The target was a universal stress protein from Euryarchaeota.

Target sequence: MFEKILAATDGSEHGLRAAKVAVELGKISGGKVYAVYVADTQRTAHLPDDMLLFSIKELLLKEGKEAIKQVQELAEKNGVDFDGAVVEGNPSDEIISYAKKKGANVIIVGAVGRTGLDKFLLGSVAEKVVRNSRIPVLTVPREES

Starting minibinder, 63 residues: EPPVRYVPEDFERYGPVFTLTLPSGVEYNIVARPPTEEEAEELAEELFALLLEKEEIQRRARQ

Here is the predicted structure of the unmutated complex.
């Protein structure tokens, strides 16, 4: 039952690894892969300079587009149906909302950078997705430390 | 230890959690909130089968 697979990526090496897992699973299952990057503009809303805020927003959107493009290219290389998006907002809320919008069967996120079961989640974003999603969530471990 | 393992200590925080340990030693975690724990285990087994196939494909590609 893996017809629609959503990967959440933050553009980091580990976040892109989660997206790579999603593409590989989609190739095997014959499913469609969705990728979402959330530009967290709420963390920058406290900045007093509007030009600085605009510049940071532009950098985040550029990073998001580059991250999504990398996943798109991987999906194309593997013959996997793909749709990617860069959205603005609270990362966990937007990831869950996008997954519901697309009817995703599973959400894939990167896990915490530490080993062990009690440390399998990344910071507050991944934990909030796991805690708040009614859609199953797969956590992808970091590569060996 | 079984390759698909229920993690009861994580239930209160996350709901049903299964740890999937692949032959390579890589561990994934799936949090599944279907109507029953039996259905969550079935989902975990299906996902494990896909991850196992993924590792075999990658193993062959390195040859």
């Amino acid at each position: 039952m893996f017809e629609k697979i959503l990967a959440a990526t933050d553009g980091s090496e580990h976040g892109l690894r989660a997206a790579k897992v999603a593409v590989e699973l989609g190739k095997i299952s014959g499913g469609k892969v969705y990728a979402v990057y959330v530009a967290d503009t709420q963390r920058t809303a406290h900045l007093p300079d509007d030009m600085l805020l605009f510049s940071i927003k532009e950098l985040l959107l550029k990073e998001g587009k580059e991250a999504i493009k990398q996943v798109q290219e991987l999906a194309e290389k593997n013959g996997v149906d793909f749709d990617g998006a860069v959205v603005e907002g609270n990362p966990s809320d937007e990831i869950i909302s996008y997954a519901k919008k697309k009817g995703a069967n599973v959400i894939i996120v990167g896990a915490v950078g530490r080993t062990g079961l009690d440390k399998f989640l990344l910071g507050s974003v991944a934990e909030k997705v796991v805690r708040n999603s009614r859609i199953p969530v797969l956590t992808v471990p970091r590569e060996e430390s | 230890e079984p390759p698909v393992r229920y993690v009861p200590e994580d239930f209160e925080r996350y709901g049903p959690v299964f740890t999937l340990t692949l032959p390579s030693g890589v561990e994934y975690n799936i949090v599944a909130r279907p109507p029953t724990e039996e259905e969550a285990e079935e989902l975990a087994e299906e996902l494990f089968a896909l991850l196992l196939e993924k590792e075999e494909i990658q193993r062959r590609a390195r040859q």

Every structure and binding effect described here was predicted by computation, and none was measured.

The first mutant carried Ala32→Arg and Glu53→Asp, and was expected to bind far more weakly than the starting design, which served as the reference. In the reference, binder loop residue Ala32 grazed target Pro136, and Glu53 in binder helix 2 lay against target Ile28. The mutant had no reliable bound structure. Arginine may have crowded the loop, or the shorter aspartate may have served the helix poorly, but the two effects could not be separated.

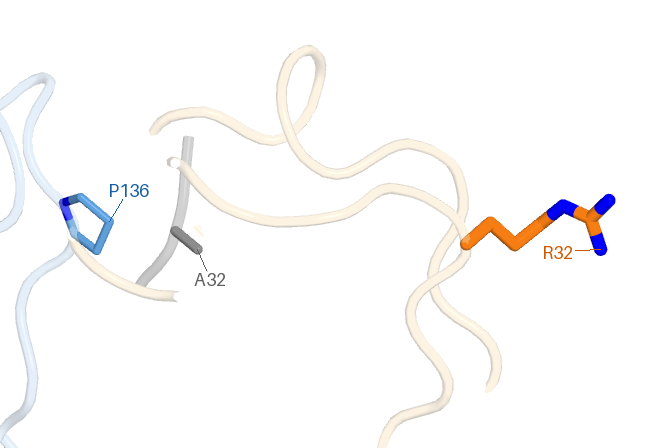
Ala32→Arg near target Pro136, with the mutant laid onto the reference pose, the old side chain gray, the new one orange and the target blue. The close-ups each come from a single predicted structure, whose polar contacts are dashed; the discussion ignores those that don't recur across predictions.

Against the target, Tyr14→Asn made for a much worse predicted binder. Tyr14, in binder helix 1, had rested on target Val130 and Arg131, and with asparagine the binder could not be placed with confidence. A small polar amide probably could not cover the surface that the aromatic ring had buried.

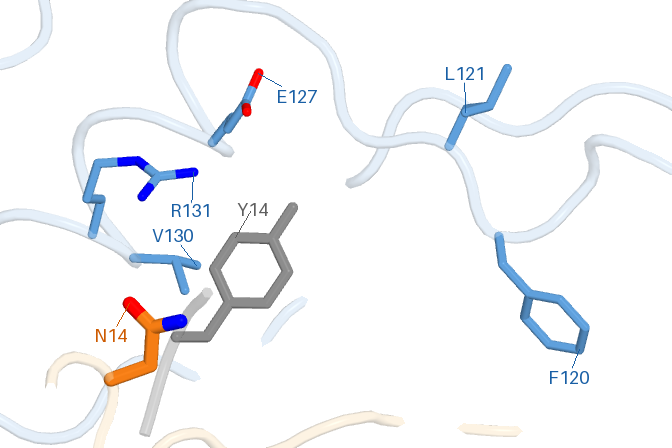
Tyr14→Asn with target Glu127, Val130 and Arg131.

The computed outcome of Glu46→Val was a large loss of binding. This glutamate in binder helix 2 had only brushed target Met1 and Phe2, yet valine left no dependable complex. Such marginal contacts did not explain the loss.

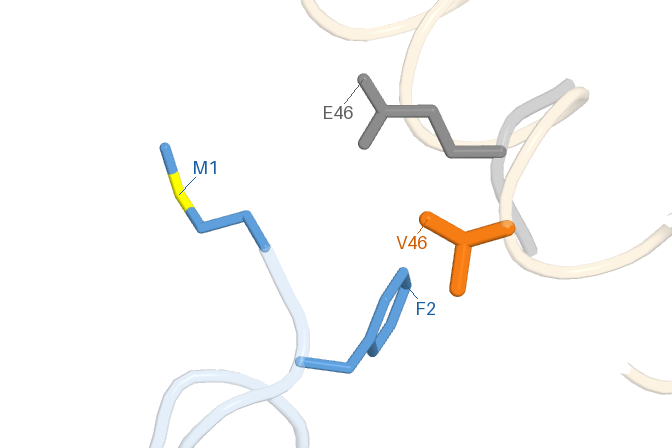
Glu46→Val near target Met1 and Phe2, with the mutant laid onto the reference pose.

Glu9→Ala with Ile57→Ser appeared inconsequential for predicted binding, and neither swap was kept. Position 9 in binder helix 1 had no lasting target contact with either side chain. In helix 2, serine gave up the isoleucine's packing against target Ile28, while binder Glu46 settled against target Phe2. The hydrophobic contact from position 57 therefore seemed dispensable.

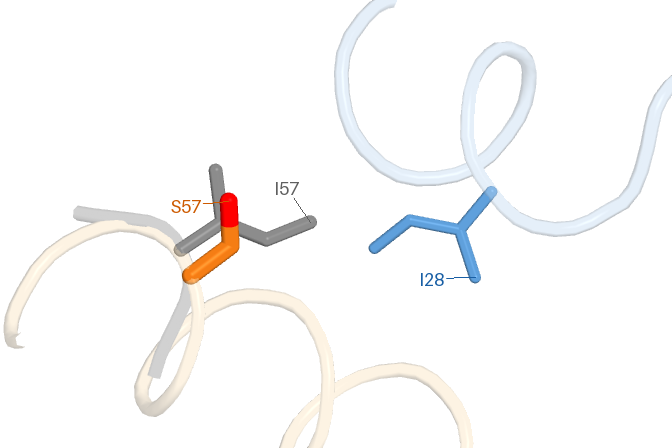
Ile57→Ser beside target Ile28.

The read on Arg13→Met with Leu50→Arg was a probable large loss in predicted affinity. Arg13 in binder helix 1 had formed a salt bridge with target Glu127, and Leu50 in helix 2 had nestled among target Phe2, Ile28 and Ser29. No trustworthy pose emerged for the mutant. Removing an ion pair or pushing a charge into a largely hydrophobic patch could each have been responsible.

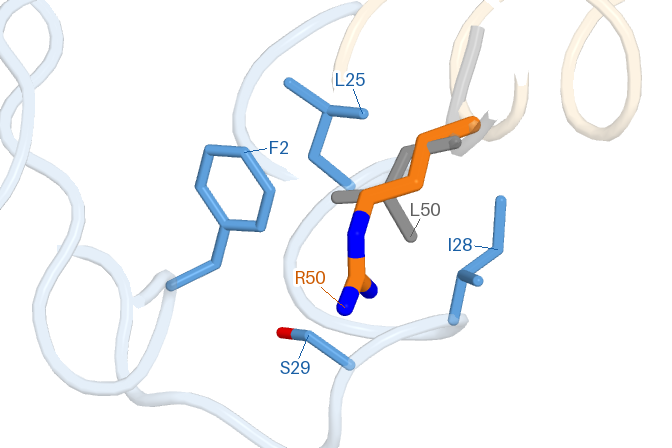
Leu50→Arg among target Phe2, Leu25, Ile28 and Ser29.

For the Leu51→Met mutant, binding was expected to be far weaker than the reference's. Leu51 in binder helix 2 had pressed against target Leu25, and the methionine version yielded no credible bound arrangement. Both side chains are hydrophobic and similar in size, which suggested that leucine's branched shape mattered here.

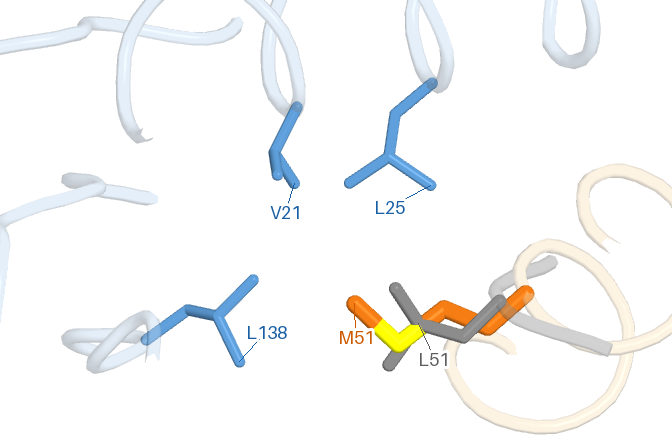
Leu51→Met with target Val21, Leu25 and Leu138.

Asp10→Leu with Val31→Tyr made for a better predicted binder, which became the reference. In binder helix 1, Asp10 had made no persistent contact, whereas leucine met target Phe120, as did binder Val7. In binder strand 3, tyrosine kept valine's packing against target Val130 and its backbone hydrogen bond with target Val137. It also reached target Leu122 and Thr139 and hydrogen-bonded to the backbone of target Phe120. Covering more of this hydrophobic surface plausibly helped, although neither swap could be credited alone.

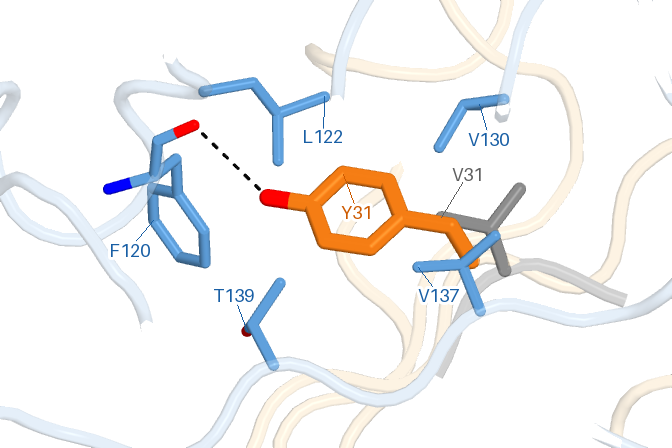
Val31→Tyr among target Phe120, Leu122, Val130, Val137 and Thr139.

The modelled outcome of Leu43→Trp was a large loss of binding. Leu43 in binder helix 2 had contacted target Phe2 and Pro136. Tryptophan stayed on target Pro136 but traded Phe2 for Met1, and binder Lys54 picked up target Ile28. The bulky indole probably could not fit where leucine had met the target's aromatic ring.

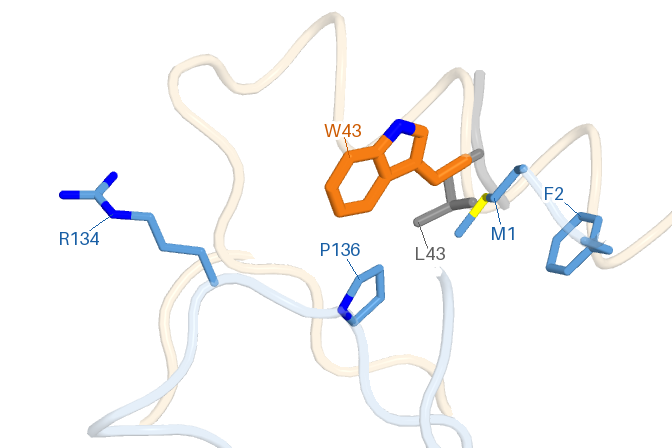
Leu43→Trp with target Met1, Phe2, Arg134 and Pro136.

Leu10→Trp with Tyr28→Met appeared detrimental to predicted binding. At binder position 10, tryptophan lay against target Phe120 as leucine had, gaining no new partner. Tyr28 in binder strand 3 had spanned target Leu138, Val140 and Pro141, of which methionine retained only Leu138. The smaller footprint was a likely cause, though a cost from tryptophan could not be excluded.

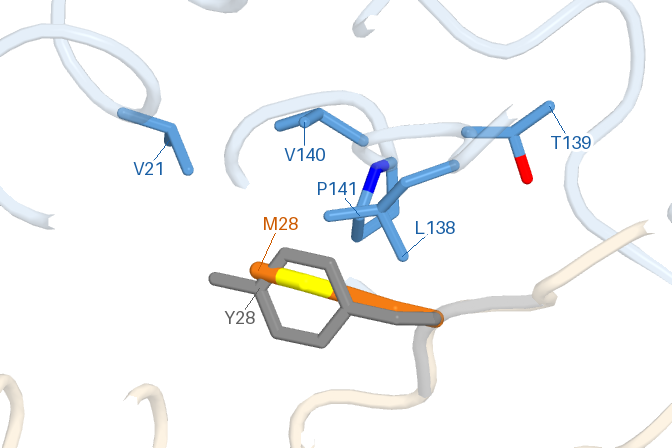
Tyr28→Met with target Leu138, Val140 and Pro141.

The read on Pro34→Ala was a probable large gain in computed affinity, and this mutant became the reference. The proline, in the binder loop after strand 3, had touched target Arg134, while alanine held no steady contact. Its neighbour Arg33, however, regained hydrogen bonds to the backbone of target Arg131 and Ser133, which had been lost when Leu10 and Tyr31 entered the binder. Contacts from binder Tyr31 to target Leu122 and from binder Lys54 to target Val21 dropped away. Proline restricts the backbone, so removing it may have let the loop settle more comfortably.

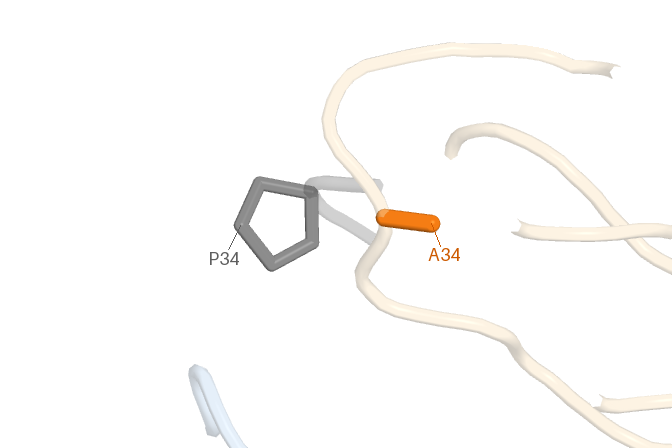
Pro34→Ala, with the old binder laid onto the new pose and no target residue near enough to be drawn.

For the Arg33→Trp mutant, binding was expected to be on par with the reference's, and arginine stayed. This binder loop residue had hydrogen-bonded to the backbone of target Val130, Arg131 and Ser133 and lain along target Arg134, Ile135 and Pro136. Tryptophan kept only the Arg134 contact. Among other shifts, binder Tyr31 recovered its contacts with target Phe120 and Leu122, while binder Glu27 let go of target Thr115. Either the changes offset one another, or arginine's hydrogen bonds contributed little overall.

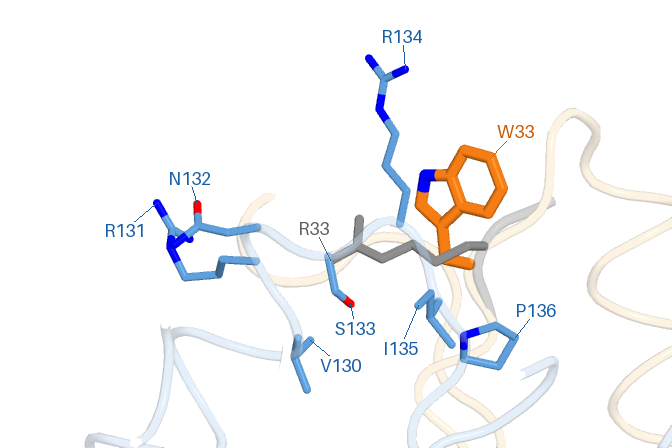
Arg33→Trp beside the target stretch from Val130 to Pro136.

Against the target, Pro35→Tyr with Glu46→Gly made for a better modelled binder, and both swaps entered the reference. In the binder loop, Pro35 had lacked a stable contact, whereas tyrosine leaned on target Pro136, joined by binder Ala32. Binder Arg33 exchanged some hydrogen bonding for packing against target Arg131 and Ser133. In helix 2, Glu46 had lain against target Met1 and Phe2, and glycine only skimmed Phe2. The new contacts pointed to the loop as the source of the gain, but neither swap was tested alone.

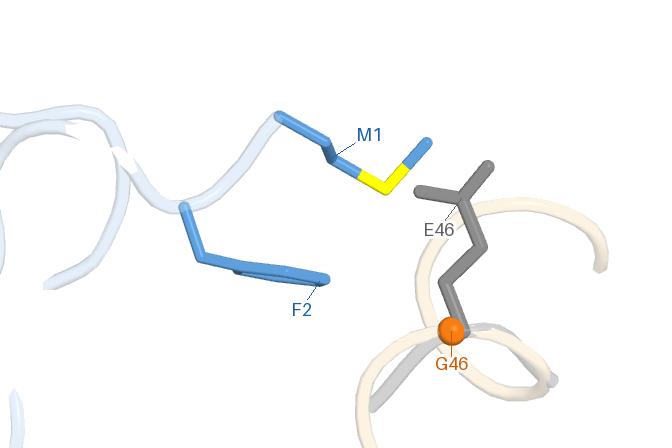
Glu46→Gly near target Met1 and Phe2.

The predicted outcome of Val26→Ser with Tyr28→Phe, both in binder strand 3, was no real change in binding, so the reference stood. Serine lost valine's contact with target Pro141 and just grazed target Thr115. Phenylalanine kept tyrosine's contacts with target Val140 and Pro141 and added target Val21 and Leu138. The ring at position 28 seemed to suffice without its hydroxyl, although a gain there could have masked a loss at position 26.

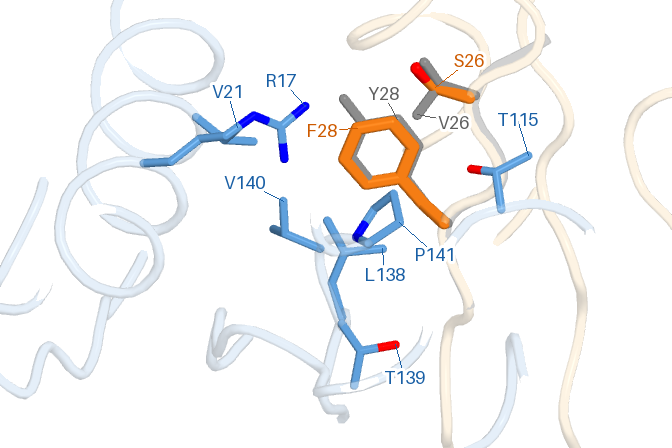
Tyr28→Phe and Val26→Ser with target Val21, Thr115, Leu138, Val140 and Pro141.

Tyr28→Lys appeared detrimental to computed binding. Lysine ran along target Val21, Leu138 and Val140 but missed target Pro141, which tyrosine had covered. Binder Val26 lost that proline too, and binder Ile57 left target Ile28, though binder Tyr31 and Leu50 each added a contact. A flexible, charged chain was probably a poor substitute for a flat ring on this nonpolar surface.

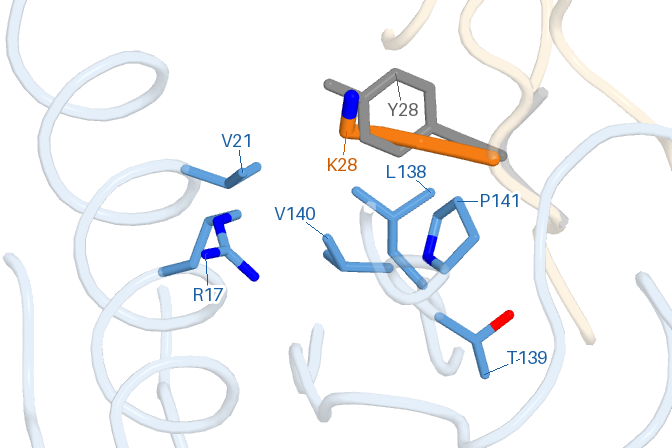
Tyr28→Lys with target Arg17, Val21, Leu138, Val140 and Pro141.

The read on Tyr35→Gln was probably no real difference in predicted affinity, and tyrosine was retained. Glutamine sat against target Pro136 as tyrosine had, while binder Ala32 lost that contact and binder Tyr31 reached target Leu122. This loop position evidently did not need an aromatic ring. If it had contributed to the earlier gain, removing proline or simply reaching the target may have been enough.

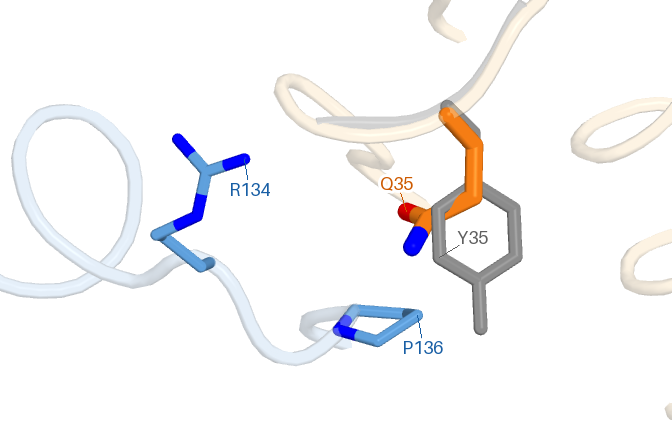
Tyr35→Gln beside target Arg134 and Pro136.

For the Asn29→Ile mutant, binding was expected to match the reference's, and the swap was not carried forward. Asn29 in binder strand 3 had hydrogen-bonded to the backbone of target Lys119 and touched target Phe120. Isoleucine made nonpolar contact with both, and binder Thr19 also met that phenylalanine. The backbone hydrogen bonds with target Thr139 survived, suggesting that strand pairing mattered more here than side-chain polarity.

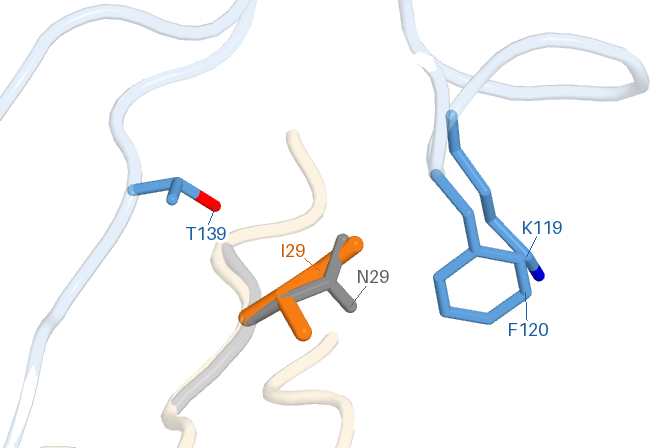
Asn29→Ile with target Lys119, Phe120 and Thr139.

Ile30→Pro with Leu51→Val made for a far worse predicted binder. Ile30 in binder strand 3 had lain across target Pro136, Val137 and Leu138, and Leu51 in helix 2 had met target Leu25. The mutant found no convincing position on the target. Proline may have distorted the strand between two residues that paired with the target backbone. Valine was also suspect, since even methionine had been poorly tolerated at position 51.

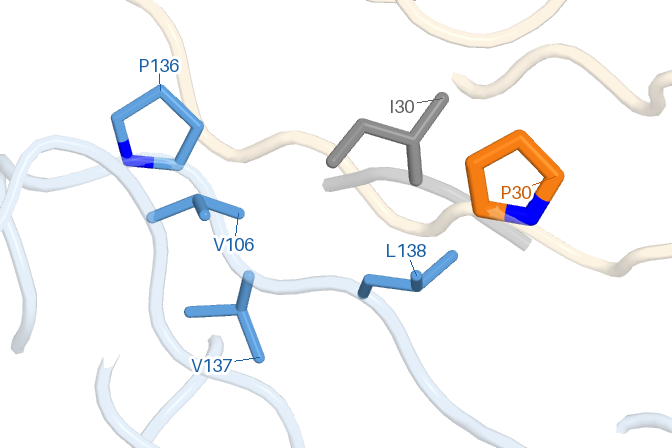
Ile30→Pro with target Val106, Pro136, Val137 and Leu138.

The computed outcome of Tyr31→Phe with Leu50→Pro was a large loss of binding. In binder strand 3, phenylalanine preserved tyrosine's contacts with target Val130, Val137 and Thr139 and added target Leu122. In helix 2, proline kept target Ile28 but traded Phe2 and Ser29 for Leu25. Farther away, binder Glu27 and Asn29 lost hydrogen bonds to target Thr115 and Lys119, respectively. Proline was the likelier cause, since it cannot donate a helical hydrogen bond, but the swaps were not separated.

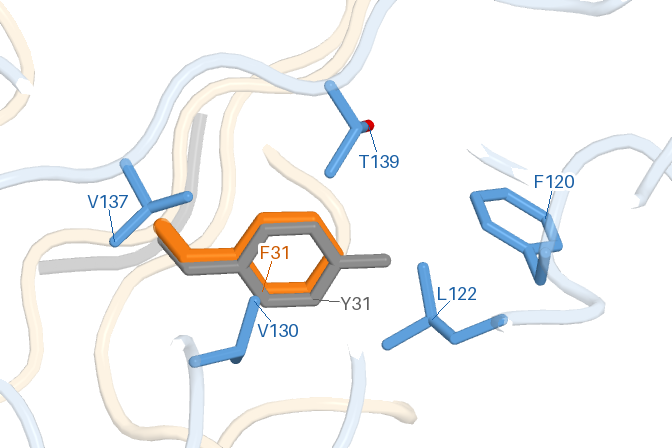
Tyr31→Phe among target Phe120, Leu122, Val130, Val137 and Thr139.

Leu43→Ile with Gly46→Glu, both in binder helix 2, appeared inconsequential for modelled binding and left the reference unchanged. Isoleucine kept target Phe2 and Pro136 while losing Met1, and the restored glutamate rested on target Phe2, which glycine had hardly reached. Binder Ala32 slipped off target Pro136. Position 43 seemed to accept another aliphatic residue of the same size, and glycine at position 46 did not look essential.

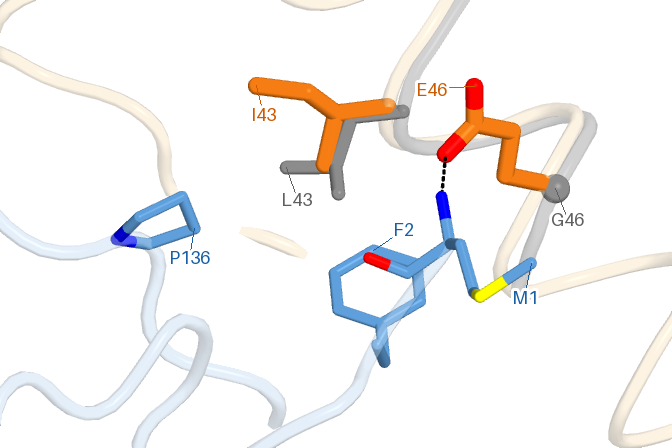
Leu43→Ile and Gly46→Glu with target Met1, Phe2 and Pro136.

The best design overall carried Asp10→Leu, Val31→Tyr, Pro34→Ala, Pro35→Tyr and Glu46→Gly. It was predicted to bind far better than the start, with a confidently modelled interface.

Final sequence: EPPVRYVPELFERYGPVFTLTLPSGVEYNIYARAYTEEEAEELAEGLFALLLEKEEIQRRARQ

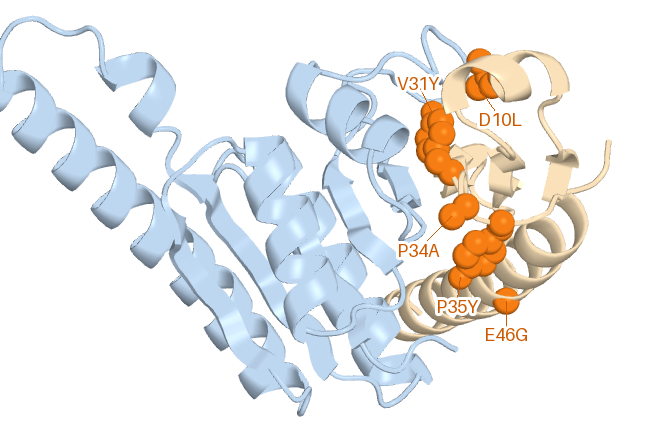
The whole final complex, with the target pale blue, the binder pale orange and the side chains that differ from the start shown as orange spheres.

The predictions favored a binder whose strand 3 paired with target Thr139 and Val137 through the backbone at positions 29 and 31, with isoleucine between them. They preferred an aromatic ring at binder position 28, over target Val140 and Pro141, and tyrosine at position 14, against target Val130 and Arg131. Binder Leu10 and Tyr31 were favored as a pair near target Phe120. In the loop after the strand, alanine in place of proline at position 34 gave the clearest predicted gain, while positions 33 and 35 each accepted quite different side chains.

Along binder helix 2, the predictions favored medium-sized aliphatic residues facing target Phe2, Leu25, Ile28 and Pro136: leucine or isoleucine at position 43, and leucine at 50 and 51. The single swaps they disfavored in the binder were asparagine at 14, lysine at 28, tryptophan at 43, valine at 46 and methionine at 51. Proline at 30 or 50 and arginine at 32 or 50 also looked best avoided, although each was seen only alongside a second swap.